Biochemist: The site on this target, a cytochrome c domain-containing protein, mixes nonpolar side chains with charged ones, many of them on loops. How does a binder cover the greasy parts without stranding a charge away from water?

The target sequence is: MLLPLAHGKTELIEVVRITDPVRHLGSEDLAGDTAAIWEGDQAQQVLSLIADLPGSELYRCFLPGWGIRAHSSTDQLFEIAFCFRCHGARIWGPGLPVEQRGQTFDAESPAAVELLHLFRSCLPD

The starting minibinder is: SEEEEREIEYYKEELEYLIDLAEDVRRFKRRKGKSVREIDELINEVREELKNSKTLEEFKRAYKSLAERFYFVVLKFPDDEREELLDFMISR

Folding the sequences together gives this model.
């Protein structure tokens, strides 16, 4: 999966639980509840995992359940919403090229299974 | 400009996708014996914007406005029916 060029500045990842997936149609931002904060090595490992997500066939749904907000020390850099059921992601950020805004990923790949496991580990039960 | 034309094409594709989602809601409403008038009006307006919008700003405004209306249509379902609708849309 192609990440925004600014991803190299990431210091902190805000994990977002999405409870209202349809709200993200027509939106220019990610909405949801902050479930966790990932910093330092974990933030970089998660970004590497996302970058390693293989592409998939285009699916016709987008009903995301999880997302991230990536931050530098001073700025919000970009946001991603992931639909693991639909094998799709949407990315928001300043200056983001149009070809990077909607991407596919194989939600059954090992990288995606691990990412979803990390997201679900943020739930209290 | 080439950048602007790519942006316009992106929003056209998003509006076409909104029609696809609205058609799913229409099928679900018919399955439940509900009126399809509101969703048909939305579909028609999306098609009109696809036909008539010319500038990037017109397409962006149209998409934001019509996607928001679609969201409010979905919100009008009772909570249990809304969950069933979401499962229906995913199973396409």
């Amino acid at each position: 999966m192609l990440l925004p060029l600014a991803h190299g500045k990431t210091e902190l990842i805000e994990v977002v639980r999405i409870t209202d997936p349809v709200r993200h149609l027509g939106s220019e931002d990610l909405a949801g509840d902050t479930a966790a904060i990932w910093e330092g090595d974990q933030a970089q490992q998660v970004l590497s995992l996302i970058a390693d997500l293989p592409g998939s066939e285009l699916y016709r749904c987008f009903l995301p359940g999880w997302g991230i907000r990536a931050h530098s020390s001073t700025d919000q850099l970009f946001e991603i919403a992931f639909c693991f059921r639909c094998h799709g992601a949407r990315i928001w950020g300043p200056g983001l090229p149009v070809e990077q805004r909607g991407q596919t990923f194989d939600a059954e790949s090992p990288a995606a299974v691990e990412l979803l496991h990390l997201f679900r580990s943020c739930l209290p039960d | 400009s080439e950048e602007e034309e790519r942006e316009i094409e992106y929003y056209k594709e998003e509006l076409e996708y909104l029609i696809d989602l609205a058609e799913d809601v229409r099928r679900f409403k018919r399955r439940k014996g509900k009126s399809v008038r509101e969703i048909d009006e939305l579909i028609n307006e999306v098609r009109e914007e696809l036909k008539n919008s010319k500038t990037l700003e017109e397409f962006k405004r149209a998409y934001k406005s019509l996607a928001e209306r679609f969201y409010f249509v979905v919100l009008k379902f009772p909570d249990d029916e809304r969950e069933e609708l979401l499962d229906f849309m995913i199973s396409r």

Structural biologist: We can take each substitution against the baseline, meaning the best design so far. All the structures and effects on binding are computed, and none is measured.

Biochemist: What does R6W do in the binder's first helix?

Structural biologist: Arg6 only grazes the target's Val98. The substitution is computed to be unfavorable. The complex has no reliable predicted arrangement with tryptophan, and so faint an original contact does not explain why.

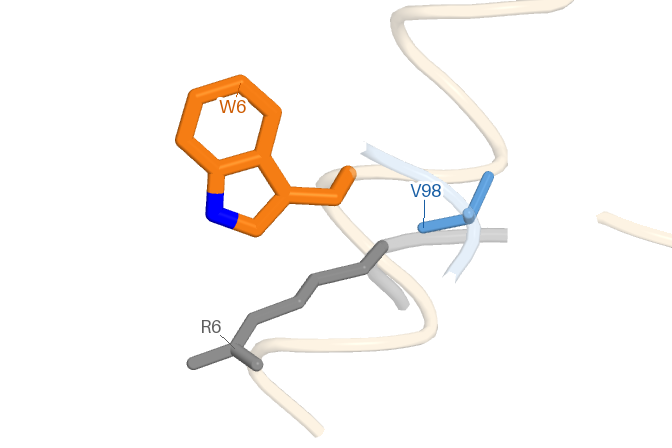
R6W near the target's Val98, with the old side chain gray, the new one orange and target residues blue. Dashes in these pictures mark polar contacts in a single prediction; the text follows the consensus of the predictions, so the two can differ.

Biochemist: And Y71K, in the third helix?

Structural biologist: Tyr71 hydrogen-bonds to the target's Asp20 and lies against Asp20, Val22 and Arg23. Lysine is computed to be unfavorable, and the binder can no longer be placed with confidence. A flexible, charged chain probably cannot replace the ring's broad packing surface.

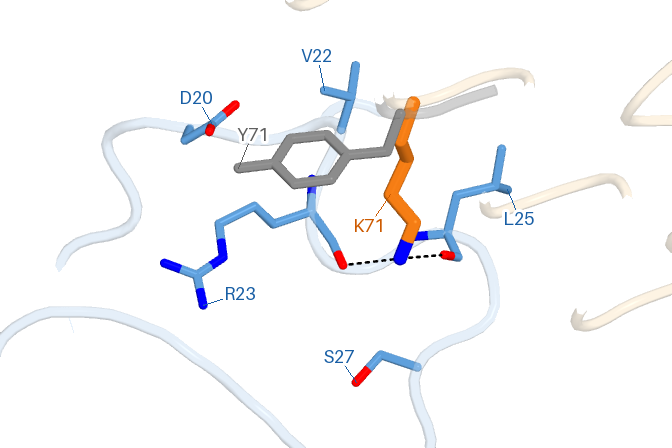
Y71K with the target's Asp20, Val22 and Arg23.

Biochemist: What about Y10E, in the first helix?

Structural biologist: Tyr10 rests against the target's Arg101. This design is computed to be unfavorable, with no dependable binding geometry. Glutamate could in principle pair with arginine, so the ring's flat face may matter more here than an opposite charge.

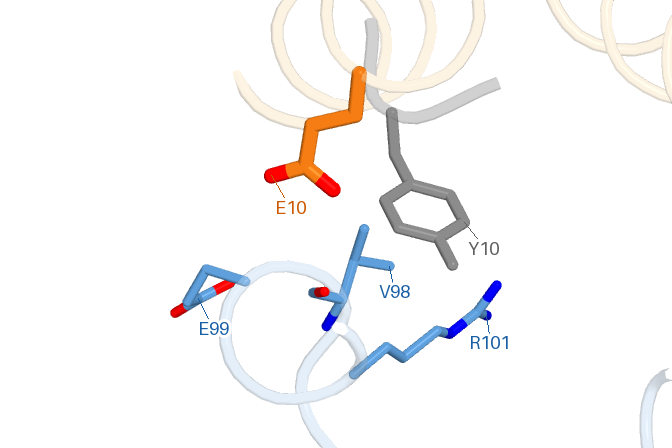
Y10E with the target's Val98, Glu99 and Arg101.

Biochemist: How does V74I fare in the third helix?

Structural biologist: Val74 touches the target's Val22. The effect is computed to be neutral. Isoleucine meets the same residue, and its extra carbon apparently adds little.

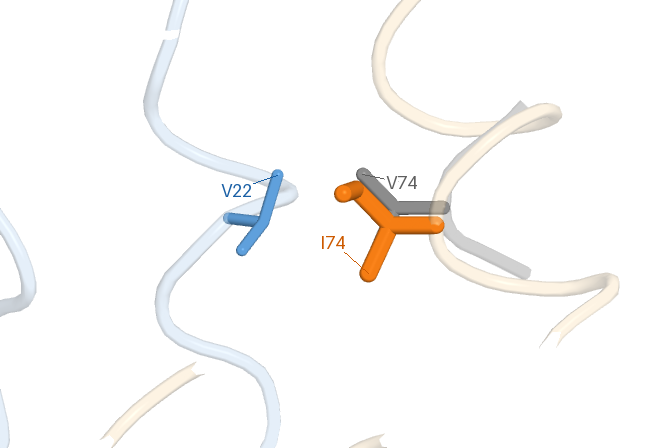
V74I beside the target's Val22.

Biochemist: And L66A, in the same helix?

Structural biologist: Leu66 has no persistent contact with the target, and trimming it is computed to be neutral. Alanine has none either, so bulk here seems dispensable.

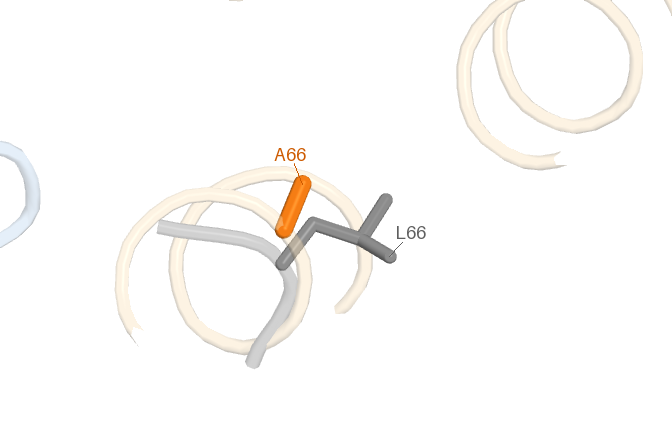
L66A, with no target residue near enough to draw.

Biochemist: What happens with D20S, in the binder's first helix?

Structural biologist: The binder's Asp20 forms a salt bridge with the target's Arg60. Serine is computed to be neutral, although it keeps no lasting contact. Water competes for charged groups, which may leave this bridge worth little.

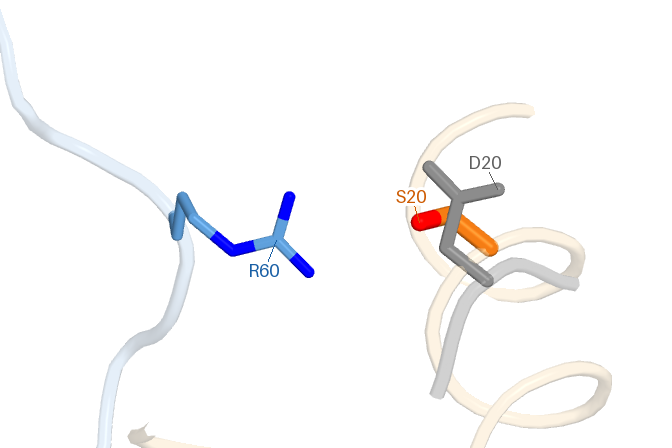
The binder's D20S beside the target's Arg60.

Biochemist: And K64R, in the third helix?

Structural biologist: Lys64 just brushes the target's Gly26. The swap is computed to be neutral, so the starting design remains the baseline. Arginine makes a salt bridge with the target's Glu28, but a new contact need not bring a net gain.

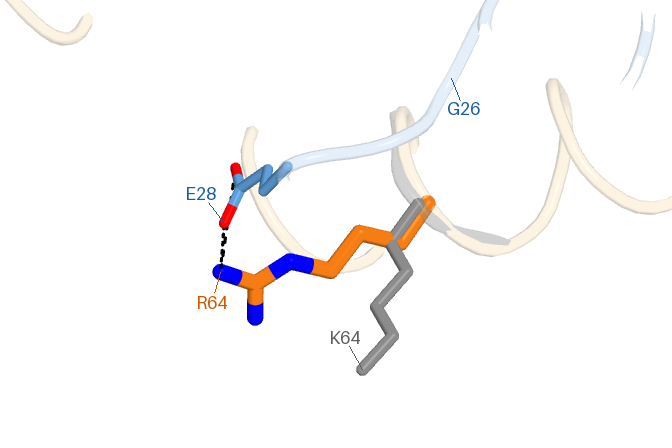
K64R with the target's Gly26 and Glu28.

Biochemist: What does L86Y do in the fourth helix?

Structural biologist: Leu86 sits against the target's Pro21. Tyrosine is computed to be favorable, and this design becomes the baseline. The ring keeps Pro21 and also reaches the target's Val22 and Leu63, probably shielding more nonpolar surface from water.

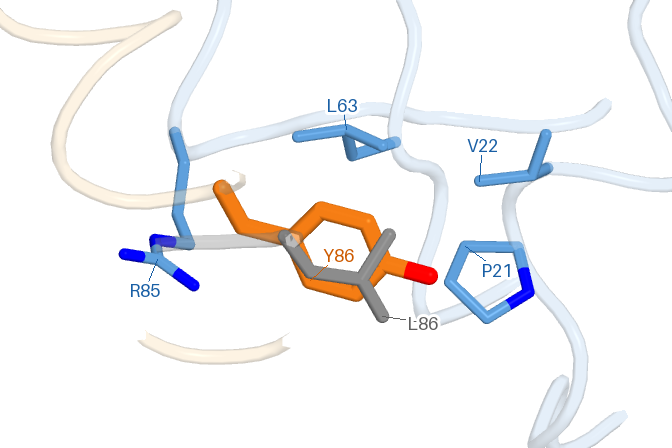
L86Y with the target's Pro21, Val22, Leu63 and Arg85.

Biochemist: With Tyr86 in place, what about E14P in the first helix?

Structural biologist: Glu14 forms a salt bridge with the target's Arg90. The substitution is computed to be strongly unfavorable. Proline scarcely reaches Arg90. The binder's Arg6 trades a bridge to the target's Glu99 for contact with Val98, while the binder's Tyr63 moves its hydrogen bond from the target's Gly26 backbone to that of Leu25, and leans on that residue. Proline lacks a backbone NH, so it probably distorts the helix as well as removing the charge pair.

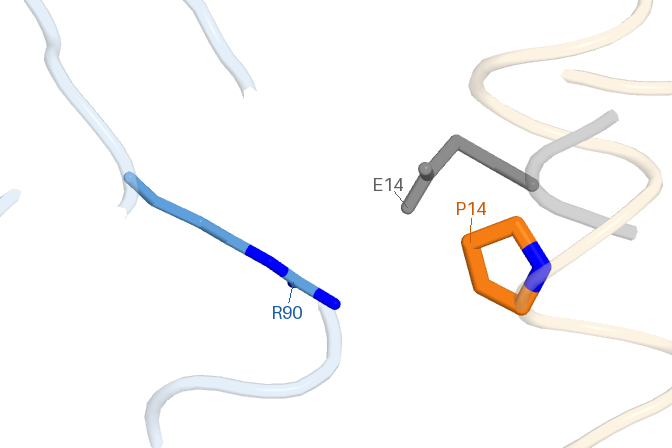
E14P beside the target's Arg90.

Biochemist: And E7Q, in that helix?

Structural biologist: Glu7 touches the target's Val98 and pairs with its Arg101. Removing the charge is computed to be unfavorable. Glutamine retains Val98 but loses the salt bridge. The binder's Tyr10 also leaves Arg101, and its Tyr17 loses a hydrogen bond to the target's Cys61 backbone. The acid may hold Arg101 where Tyr10 can meet it.

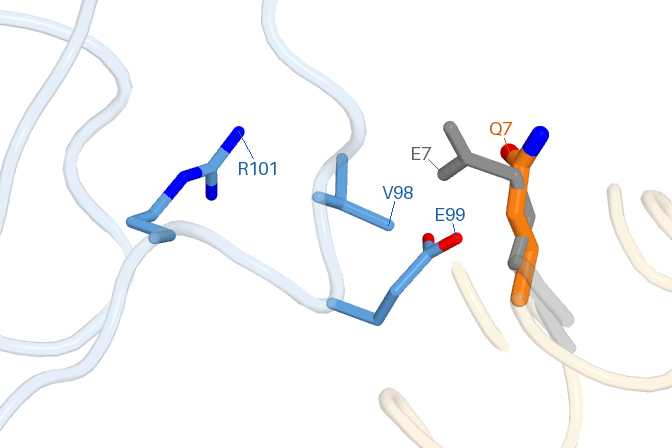
E7Q with the target's Val98, Glu99 and Arg101.

Biochemist: How about L18A, further along?

Structural biologist: Leu18 makes only glancing contact with the target's Leu25. Alanine is computed to be unfavorable, even though it settles against Leu25 and the binder's Tyr63 gains a hydrogen bond to the target's Arg90. These contacts do not explain the result; leucine may support the binder's own fold.

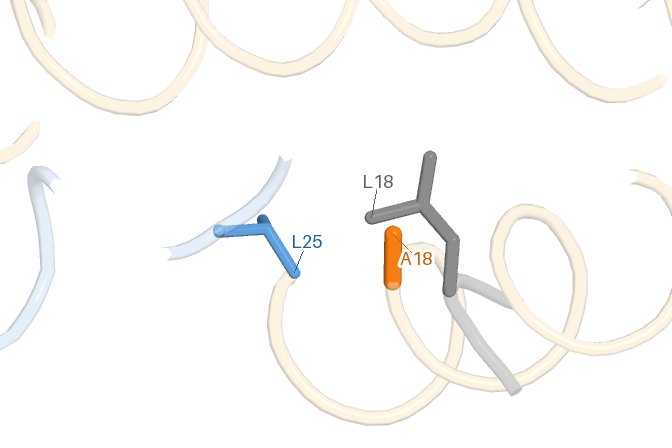
L18A beside the target's Leu25.

Biochemist: What does Y17F do next door?

Structural biologist: Tyr17 lies against the target's Leu25, Tyr59 and Cys61, and hydrogen-bonds to the backbone of Cys61 and Phe62. The substitution is computed to be strongly favorable and joins Tyr86 in the baseline. Phenylalanine gives up those bonds but keeps the packing and extends it to the target's Arg60 and Phe62. The binder's Tyr63 now hydrogen-bonds to the target's Arg90 and Leu25 backbone instead of Gly26. Burying a hydroxyl costs its interactions with water, and without it the ring probably seats more snugly.

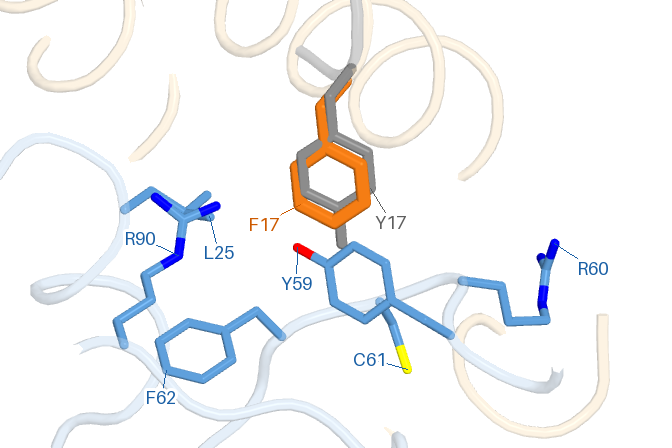
Y17F with the target's Leu25, Tyr59, Arg60, Cys61 and Phe62.

Biochemist: And Y63F, in the third helix?

Structural biologist: Besides those hydrogen bonds, Tyr63 covers the target's Gly26. Here, dropping the hydroxyl is computed to be neutral, so tyrosine stays. Phenylalanine keeps only the Gly26 contact, suggesting that the bonds contribute little overall.

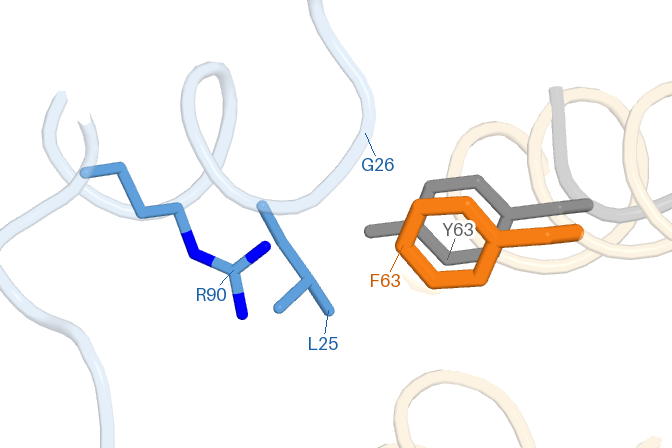
Y63F with the target's Leu25, Gly26 and Arg90.

Biochemist: What about E13G, in the first helix?

Structural biologist: Glu13 has no regular partner on the target. The design is computed to be neutral. Glycine finds no partner either, and its flexibility seems tolerated here.

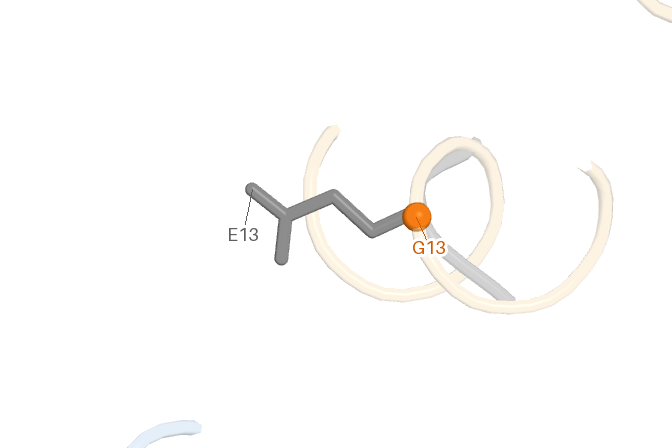
E13G, with no target residue within drawing range.

Biochemist: How does D87S fare in the fourth helix?

Structural biologist: Asp87 makes a salt bridge with the target's Arg85. Replacing it is computed to be neutral. Serine lets go of the target, so this bridge appears expendable.

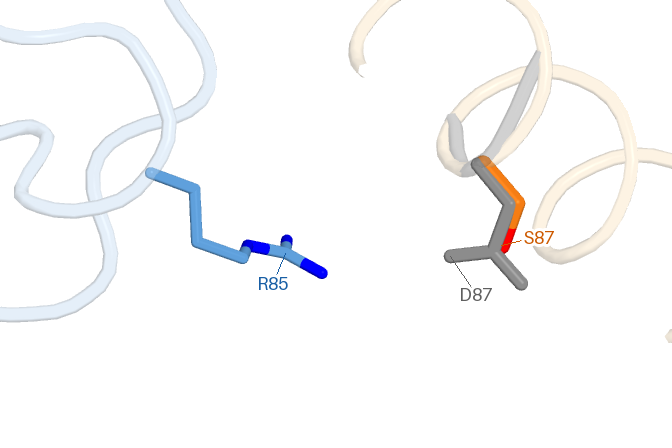
D87S beside the target's Arg85.

Biochemist: And F77L, in a binder loop?

Structural biologist: Phe77 does not consistently touch the target, and the change is computed to be neutral. Neither does leucine, which probably explains the indifference.

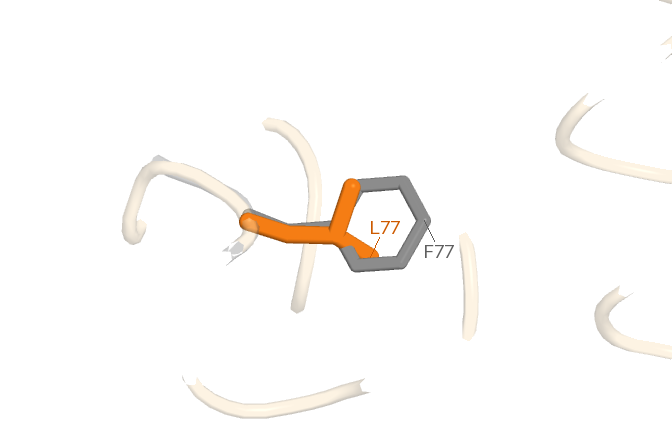
F77L, with no target residue close enough to show.

Biochemist: What happens with I90L, in the fourth helix?

Structural biologist: Ile90 nestles against the target's Leu63 and Arg85. Its isomer is computed to be unfavorable. Leucine keeps those neighbors and adds the target's Cys61, so lost contacts are not the explanation. Isoleucine's branching may simply fit better.

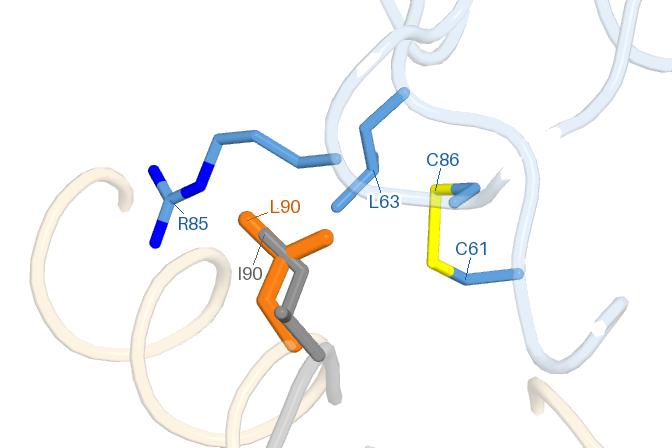
I90L with the target's Cys61, Leu63, Arg85 and Cys86.

Biochemist: And E14K, in the first helix?

Structural biologist: Glu14 still pairs with the target's Arg90 in this baseline. Reversing the charge is computed to be unfavorable. Lysine puts a positive charge near Arg90, and the binder's Tyr63 loses its hydrogen bond to that arginine. Both lysine and proline forfeit the salt bridge, which suggests that an acid suits this position.

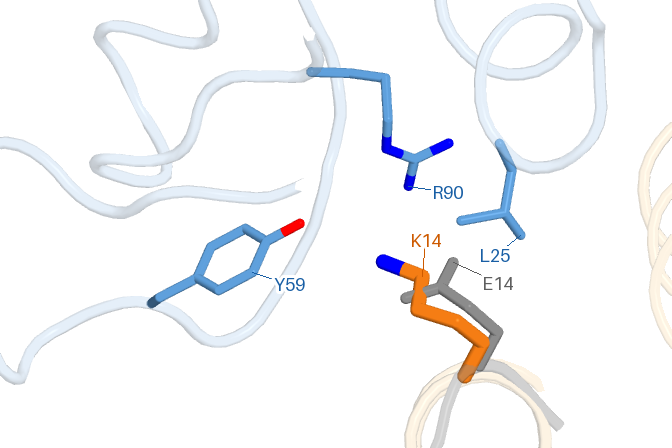
E14K with the target's Leu25, Tyr59 and Arg90.

Biochemist: Which design is best overall?

Structural biologist: The one carrying L86Y and Y17F. It is computed to be far more favorable than the start, and its interface is predicted with confidence.

Its sequence is: SEEEEREIEYYKEELEFLIDLAEDVRRFKRRKGKSVREIDELINEVREELKNSKTLEEFKRAYKSLAERFYFVVLKFPDDEREELYDFMISR

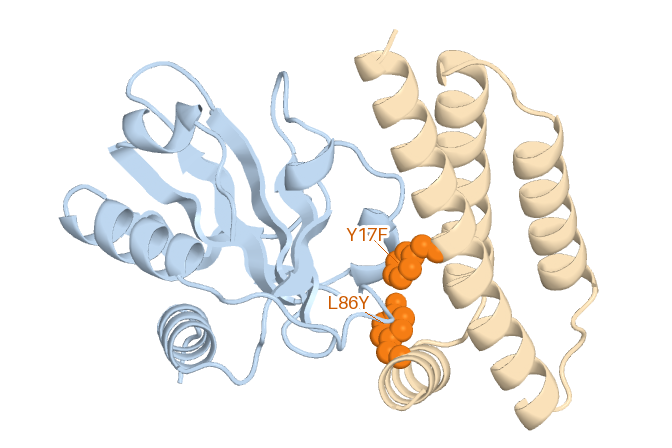
The whole final complex, with the target pale blue, the binder pale orange and the side chains changed by Y17F and L86Y as orange spheres.

Biochemist: So what does this target want from a binder?

Structural biologist: The predictions favor well-fitted rings over its nonpolar surface. The binder's Phe17, without a hydroxyl, covers the target's Leu25 and the loop from Tyr59 to Phe62. Tyr86 spans the target's Pro21, Val22 and Leu63, Tyr71 lies over the target's Asp20, Val22 and Arg23, and Tyr10 meets the target's Arg101. Isoleucine is preferred to leucine at binder position 90. The binder's Leu21, Phe70 and Val74 add further modelled packing.

The predictions also favor acids at binder positions 7 and 14, facing the target's Arg101 and Arg90. Other polar contacts seem to matter less, including the salt bridges from binder positions 20, 64 and 87 and the hydrogen bonds from Tyr63.

In the binder, they argue against neutralizing Glu7, putting lysine or especially proline at position 14, and exchanging Tyr10 for glutamate or Tyr71 for lysine. They also favor keeping Arg6 over tryptophan and Leu18 over alanine, so a residue that hardly meets the target is not necessarily free to change.